# A minibinder interface on the strands and helices of tellurite methyltransferase

A helix-borne phenylalanine marked the site examined on tellurite methyltransferase from Planctomycetia. It belonged to a largely nonpolar helical surface that adjoined a β-strand and a glycine-containing loop. A 66-residue minibinder against this site was varied by a script, with each round of mutations applied to the best design so far, termed the parent sequence. All structures and outcomes described here were computational predictions, and none was tested by experiment.

Target sequence: MSDVLGRETFESIYAGTPAWDIGRPQRALVEVADRVTGTVLDAGCGTGENALFFAGRGHPVLGIDFLEGPIMESRRKAEERGLDAEFARMDALTLLGLDRHFDTVIDSGLFHVFSDEDRARYVAGLAHVTSPGGRLFLL

Starting binder sequence: MTRRVELKNGGYAELKYENGTITAKPDENSERIFNEIIVYLPESDEEAIKQFDILEKLIKLLEKYQ

Predicted structure:
Amino acid sequence: MSDVLGRETFESIYAGTPAWDIGRPQRALVEVADRVTGTVLDAGCGTGENALFFAGRGHPVLGIDFLEGPIMESRRKAEERGLDAEFARMDALTLLGLDRHFDTVIDSGLFHVFSDEDRARYVAGLAHVTSPGGRLFLL
Amino acid sequence: MTRRVELKNGGYAELKYENGTITAKPDENSERIFNEIIVYLPESDEEAIKQFDILEKLIKLLEKYQ
Repeated sequence: MSDVLGRETFESIYAGTPAWDIGRPQRALVEVADRVTGTVLDAGCGTGENALFFAGRGHPVLGIDFLEGPIMESRRKAEERGLDAEFARMDALTLLGLDRHFDTVIDSGLFHVFSDEDRARYVAGLAHVTSPGGRLFLL
Repeated sequence: MTRRVELKNGGYAELKYENGTITAKPDENSERIFNEIIVYLPESDEEAIKQFDILEKLIKLLEKYQ
């Protein structure tokens, strides 16, 4: 089961632990953790470390990534650590169709990789899933 | 470094870069559009300018879809 188009490129990034994946949350998010409130969406969660960090702090968390491998690894980590975090395979460009809302949205590197056209569509989705008064962390 | 972005409601967003962190905050009357955006970057004036441009674009898009 996989998205055959583009799969090899993205799976080569996530086939193992990439050099940039340090197995822990990004320092910038740890530094602002006290400003994260309520329910959390981790858009482009990768192998789950940021999402799991906030789950460990008691937040209801959904992590999304369009690649199945990272999602499977995230779920494995959540089970292994006893953390109640939800992970779903989802294309972030389809957030307009998600009937859920979050008090905090985290984007760790995803916004910067989109083309201008896709970025506009992504931001429309972010606006849709963010609760009134919600906060965006863009890393 | 700072930049003020005018919003459709007559309010503004203030973009600020200091201590390796960029923040964008709406004025008190514009929190419905967005609350706060935090960007953490390696410290560099050139990168901060690029991120200010990106943040302004992001804010204008958020404003359009609120």

In the starting model, the binder's fourth strand paired with the target strand running from Arg135 to Leu139, and the preceding binder loop met target Gly133 and Gly134. The binder's helix lay across the phenylalanine, Phe111, and the target surface from Asp116 to Ala127.

## The helix end and the charged side of the strand

In round 1, the mutation of tyrosine 65 to isoleucine roughly matched the parent sequence in predicted binding. Both side chains, near the end of the binder helix, rested on target Ala124, suggesting that this contact did not require an aromatic ring. The mutation was not kept.

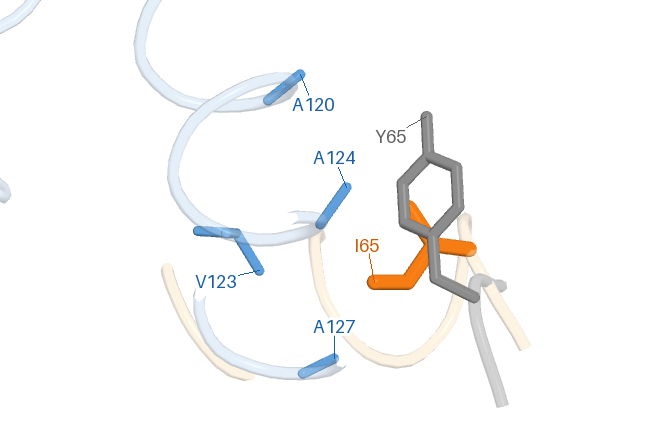
Tyrosine 65 to isoleucine beside target Ala120, Val123, Ala124 and Ala127, with the old side chain in gray, the new one in orange and target residues in blue. In every panel, a dashed line is a polar contact in that particular model; the discussion ignores those that don't recur across predictions.

When glutamate 36 to arginine was introduced in round 2, predicted binding was weakened. On the binder strand, Glu36 had formed salt bridges with target Arg35 and Arg135. The variant could not be placed reliably on the target, so repulsion between the arginines was a plausible inference only. Glutamate was retained.

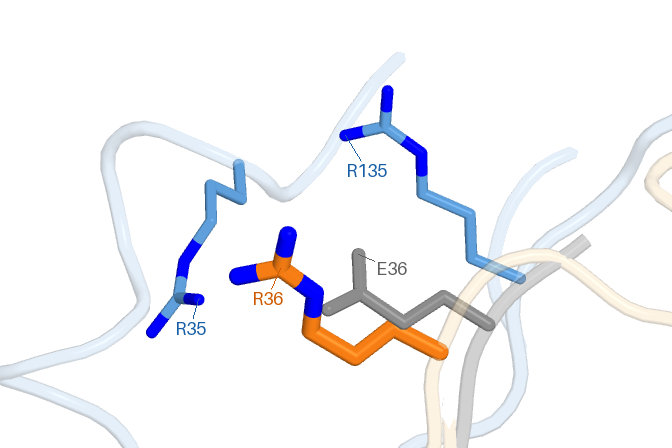
Glutamate 36 to arginine, with target Arg35 and Arg135.

The glutamate 36 to lysine variant of round 3 showed reduced binding in the prediction and was discarded. Again, no dependable bound arrangement emerged. The agreement between lysine and arginine pointed to charge reversal, rather than a particular side-chain shape, as the likely cause.

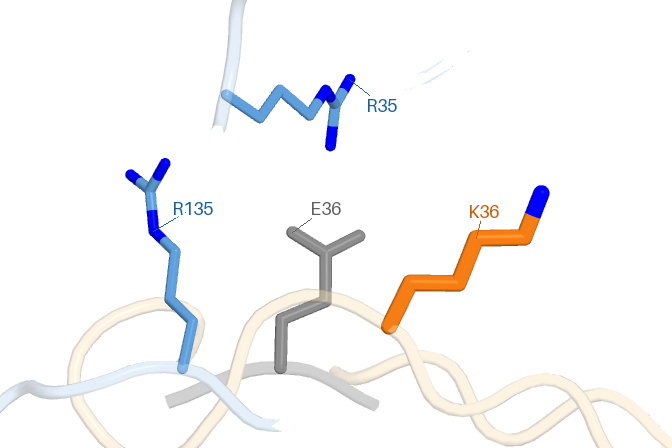
Glutamate 36 to lysine, with target Arg35 and Arg135.

In round 4, the binder with tyrosine 65 changed to lysine was a far stronger predicted hit than the parent sequence. Whereas tyrosine had leaned on target Ala124, lysine hydrogen-bonded to the backbone of target Ala127, His128 and Thr130. Carbonyl groups at the end of a helix often lack partners, and a flexible side chain ending in a positive amine is well suited to cap them.

The binder also shifted on the target. Its Arg32 and Ile33 gained backbone hydrogen bonds with target Gly133, and its Lys57 no longer sat near the like charge of target Arg119, so the benefit may have extended beyond the cap. This variant became the parent sequence.

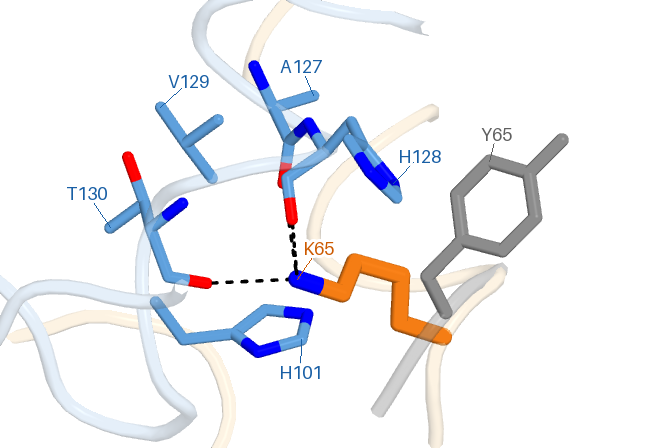
Tyrosine 65 to lysine, with the old binder laid onto the new pose, beside target His101, Ala127, His128, Val129 and Thr130.

## The binder loop and neighbouring contacts

Round 5 changed arginine 32 to glutamate, and the result stood about level with the parent sequence in predicted binding. This binder loop position bonded to target Gly133 through its backbone both before and after, which probably explained why reversing the charge mattered little. Arg32 stayed.

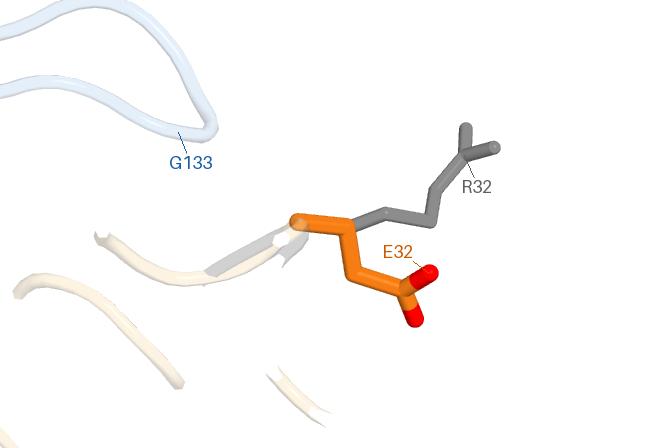
Arginine 32 to glutamate, with target Gly133.

When arginine 32 to lysine, glutamate 36 to lysine, isoleucine 38 to leucine and leucine 58 to valine were introduced together in round 6, predicted binding was greatly weakened. In the parent sequence, Ile38 had contacted target Phe137, and Leu58 had covered target Val123 and Ala127. The variant gave no trustworthy complex for comparison and was dropped. Lysine at position 36 had already been unfavorable alone and probably contributed, but the larger loss could not be assigned to any one mutation.

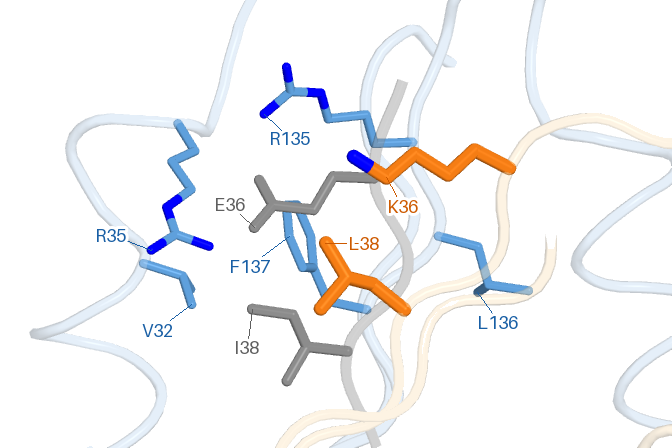
Isoleucine 38 to leucine and glutamate 36 to lysine, with target Val32, Arg35, Arg135, Leu136 and Phe137.

The arginine 32 to lysine variant of round 7 showed essentially unchanged predicted binding and was not adopted. The backbone bond to target Gly133 persisted, making this mutation an unlikely cause, by itself, of the preceding loss.

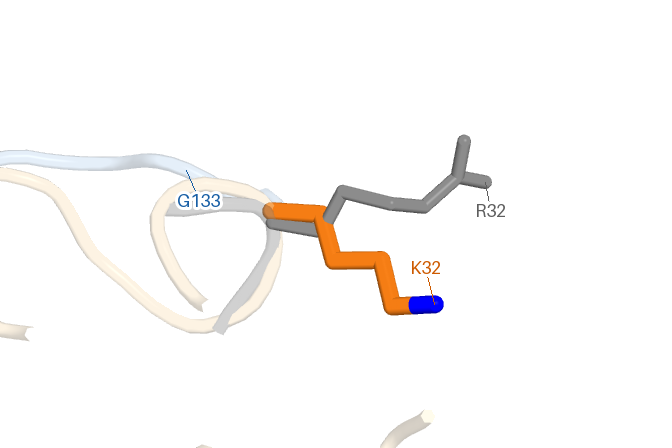
Arginine 32 to lysine, with target Gly133.

## The helical face and the adjoining strand

In round 8, the binder with isoleucine 54 changed to phenylalanine was a stronger predicted hit than the parent sequence. Isoleucine had touched target Phe111 and Arg119 from the binder helix, whereas the ring spread over target Asp116, Arg119, Ala120 and Val123. Binder Lys50 also gained contact with target Asp116, and binder Leu58 with target Leu126. A broad, flat side chain seemed to suit the space over the small alanine and the carbon portions of its neighbours. Phe54 was carried forward.

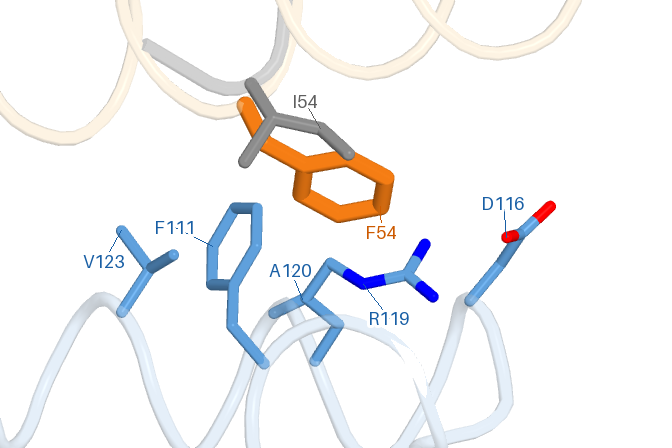
Isoleucine 54 to phenylalanine, with target Phe111, Asp116, Arg119, Ala120 and Val123.

The mutation in round 9, tyrosine 40 to alanine, was computed to bind about as well as the parent sequence. This strand position lost its contact with target Ala28 but still touched target Leu139 and kept its backbone hydrogen bonds to target His112 and Leu138. The ring therefore appeared dispensable, although Tyr40 remained in the parent sequence.

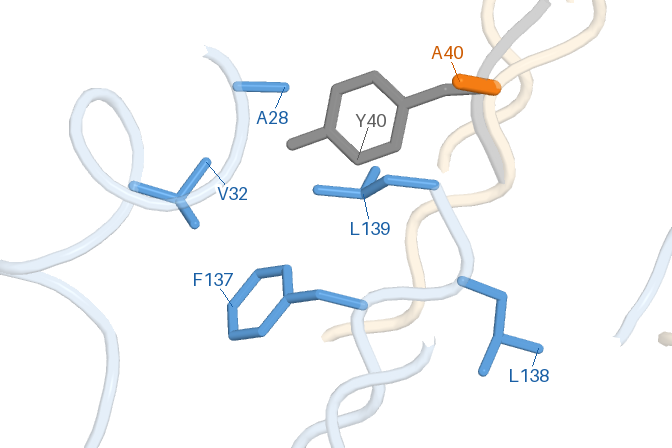
Tyrosine 40 to alanine, with target Ala28, Val32, Phe137, Leu138 and Leu139.

When leucine 58 to phenylalanine was introduced in round 10, modelled binding was left essentially unchanged. The ring preserved this helix position's contacts with target Val123, Leu126, Ala127 and Leu136 and also reached Thr130. Elsewhere, binder Glu47 gained a salt bridge with target Arg119, while binder Lys50 and Phe54 ceased to press against target Asp116. These changes may have offset one another, and Leu58 stayed.

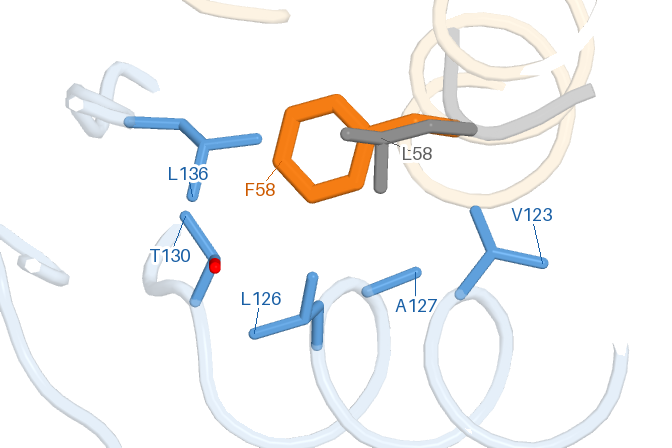
Leucine 58 to phenylalanine, with target Val123, Leu126, Ala127, Thr130 and Leu136.

## The approach to the strand and the flanking helix

The phenylalanine 34 to leucine variant of round 11 showed reduced predicted binding. Either residue only grazed target Gly133 and Gly134, so direct contacts did not explain the result. Binder Ile33 and Asn35 did lose their hydrogen bonds to target Gly133, although Asn35 gained one to target Arg135. Phe34, which was retained, may have helped to shape the binder loop.

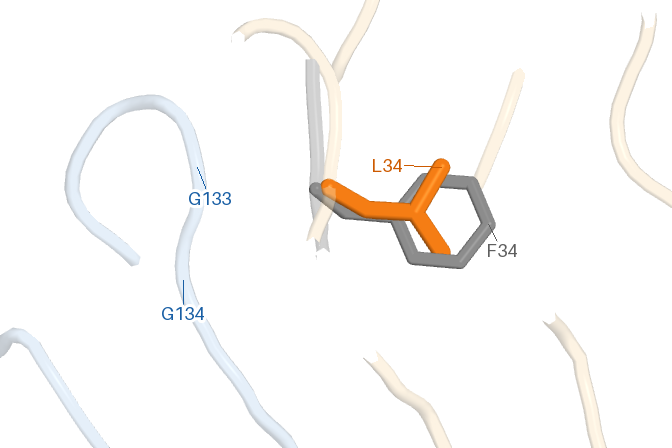
Phenylalanine 34 to leucine, with target Gly133 and Gly134.

In round 12, the binder carrying asparagine 35 to leucine, isoleucine 38 to leucine, leucine 62 to glutamine and lysine 65 to serine was a weaker predicted hit than the parent sequence. Leu35 lacked asparagine's hydrogen bond to target Gly133, while Leu38 preserved the strand contacts. On the binder helix, Gln62 lost touch with target Thr130, and the short Ser65 made no persistent contact. Loss of the lysine cap was a plausible contributor, although it was not isolated here. None of these mutations was kept.

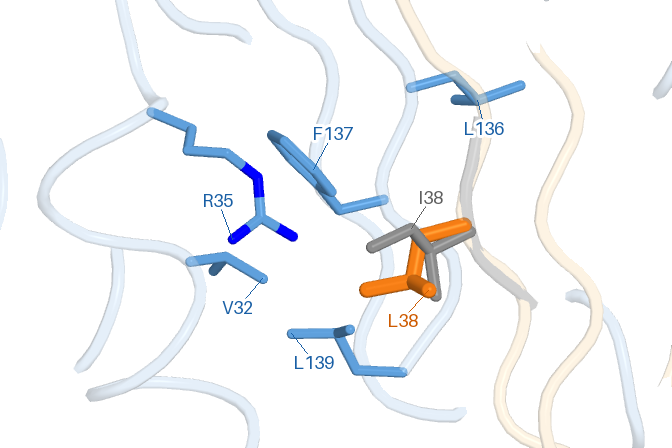
Isoleucine 38 to leucine, with target Val32, Arg35, Leu136, Phe137 and Leu139.

Round 13 combined asparagine 35 to glutamine, isoleucine 38 to valine, leucine 41 to glycine and glutamine 51 to leucine, and the set outperformed the parent sequence in predicted binding. Gln35 also gave up the hydrogen bond to target Gly133, suggesting that this bond was not essential, and Val38 maintained the strand pairing and the contact with target Phe137. In the loop after the binder strand, Gly41 formed a backbone hydrogen bond to target His112, which leucine had merely brushed.

On the binder helix, Leu51 lost glutamine's hydrogen bond to target His112 but stayed against target Phe111 and reached Arg119. Binder Phe54 and Leu55 also closed onto target Phe111. A more nonpolar enclosure for that ring and a more flexible loop were both reasonable explanations, but their contributions could not be separated. All four mutations entered the parent sequence.

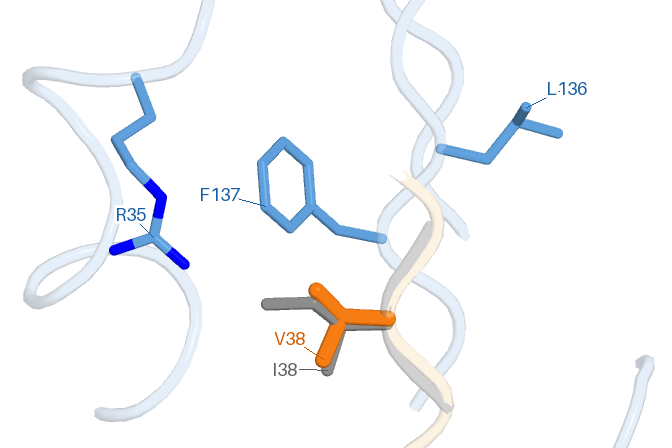
Isoleucine 38 to valine, with target Arg35, Leu136 and Phe137.

## The centre of the helical contact

When leucine 58 to tryptophan was introduced in round 14, predicted binding remained about the same. The larger ring added target Thr130 and Leu136 to the existing contacts with Val123, Leu126 and Ala127, but binder Val39 and Leu55 drew away from target Phe111. As with phenylalanine here, extra bulk seemed to be accommodated without net benefit, and Leu58 was retained.

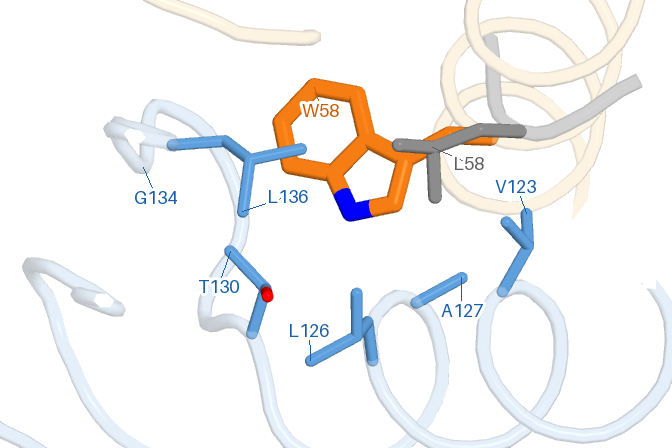
Leucine 58 to tryptophan, with target Val123, Leu126, Ala127, Thr130, Gly134 and Leu136.

The round 15 variant, combining glutamate 47 to histidine, phenylalanine 54 to aspartate, leucine 61 to tryptophan and leucine 62 to tyrosine, showed reduced predicted binding. His47 lost glutamate's hydrogen bond to target His112. Asp54 formed a salt bridge with target Arg119 but surrendered the ring's contacts with target Phe111, Asp116, Ala120 and Val123. Trp61 exchanged target Val123 for Ala124, and Tyr62 kept leucine's partners. The salt bridge may have been poor compensation for the lost packing, although the other mutations could have shared responsibility. The set was discarded.

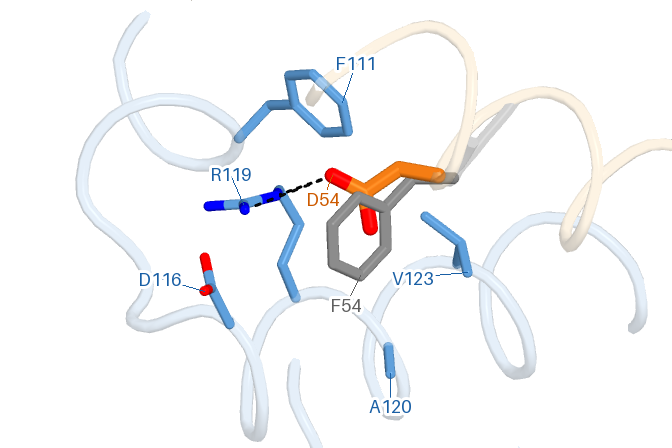
Phenylalanine 54 to aspartate, with target Phe111, Asp116, Arg119, Ala120 and Val123.

## The loops and the side of the helix

In round 16, the binder with arginine 32 changed to tyrosine was predicted to be a comparable hit to the parent sequence and was not adopted. Like glutamate and lysine before it, tyrosine preserved the bond to target Gly133, consistent with a position that acted through its backbone.

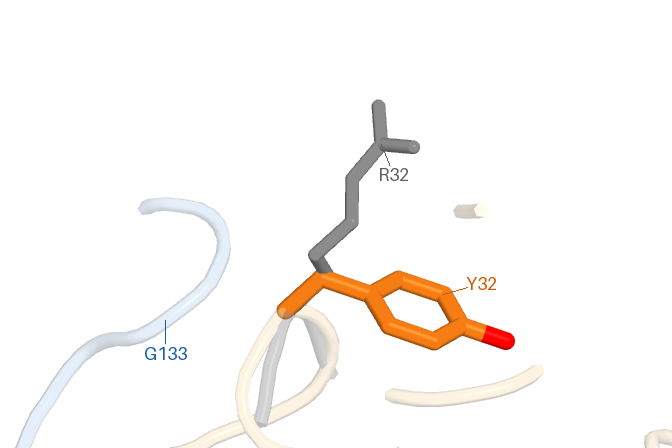
Arginine 32 to tyrosine, with target Gly133.

The mutation in round 17, proline 42 to valine, approximately matched the parent sequence in computed binding. Proline in this binder loop had only skimmed target His112, and valine found no lasting partner, so there was apparently little to lose. Pro42 stayed.

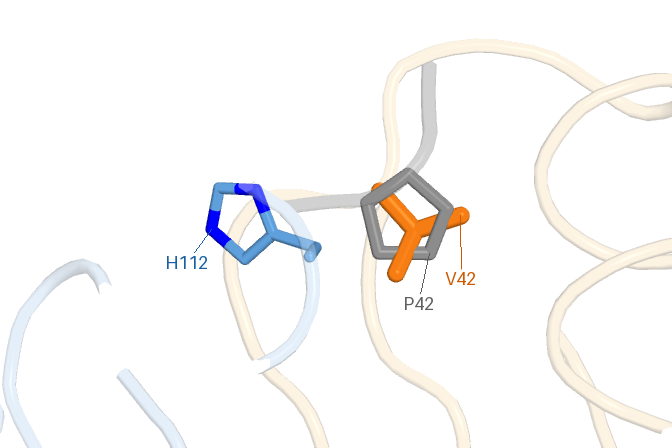
Proline 42 to valine, with target His112.

When lysine 57 to leucine was introduced in round 18, predicted binding was essentially unaltered. Both side chains lay against target Val123, suggesting that lysine's carbon chain already supplied the nonpolar contact. Binder Leu61 gained contact with target Ala124 while binder Phe54 lost target Val123, and the mutation was not kept.

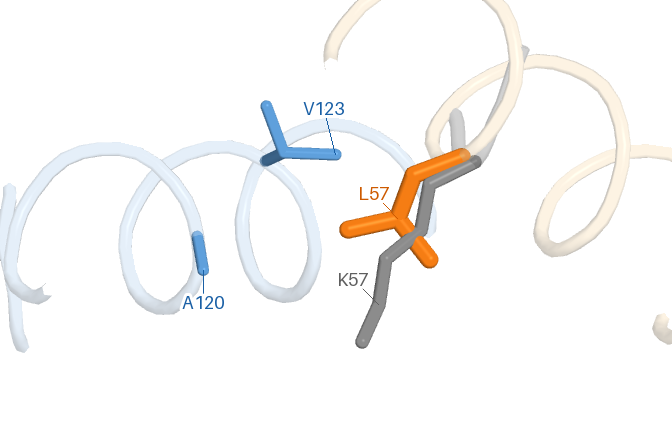
Lysine 57 to leucine, with target Ala120 and Val123.

## The interface as a whole

The best design was the one produced in round 13, which was predicted to bind far better than the starting binder and had a confidently modelled interface. It differed from the start by Gln35, Val38, Gly41, Leu51, Phe54 and Lys65.

Final binder sequence: MTRRVELKNGGYAELKYENGTITAKPDENSERIFQEIVVYGPESDEEAIKLFDFLEKLIKLLEKKQ

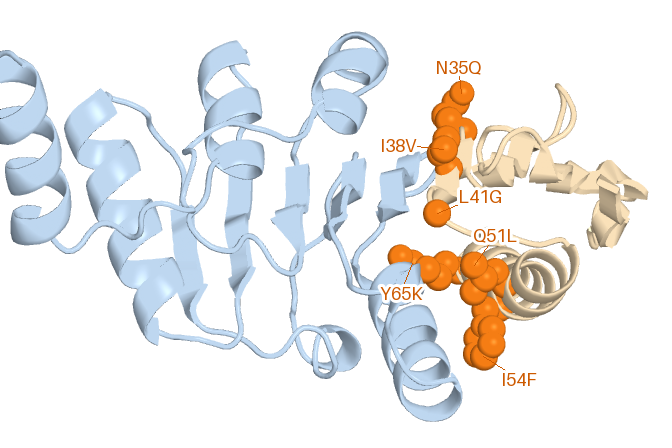
The final complex, with the target in pale blue, the binder in pale orange and the side chains that differ from the start as orange spheres.

The predictions favored a binder that paired its strand with target Leu136 and Leu138 and presented glutamate at position 36 to target Arg35 and Arg135. On the binder helix, they favored lysine at position 65 to cap the target backbone at Ala127, His128 and Thr130, and phenylalanine at position 54 to cover the target surface from Phe111 to Val123. Binder leucines at positions 51, 55, 58, 61 and 62 completed this nonpolar face, although Leu51 was supported only jointly with Gln35, Val38 and Gly41.

Binder positions 32, 40, 42 and 57 tolerated the replacements tried, and larger rings at position 58 brought no clear predicted gain. The models argued against a positive charge at position 36 and against replacing Phe34 with leucine. Less directly, because the evidence came from combined mutations, they also disfavored aspartate at position 54 and a short side chain such as serine at position 65.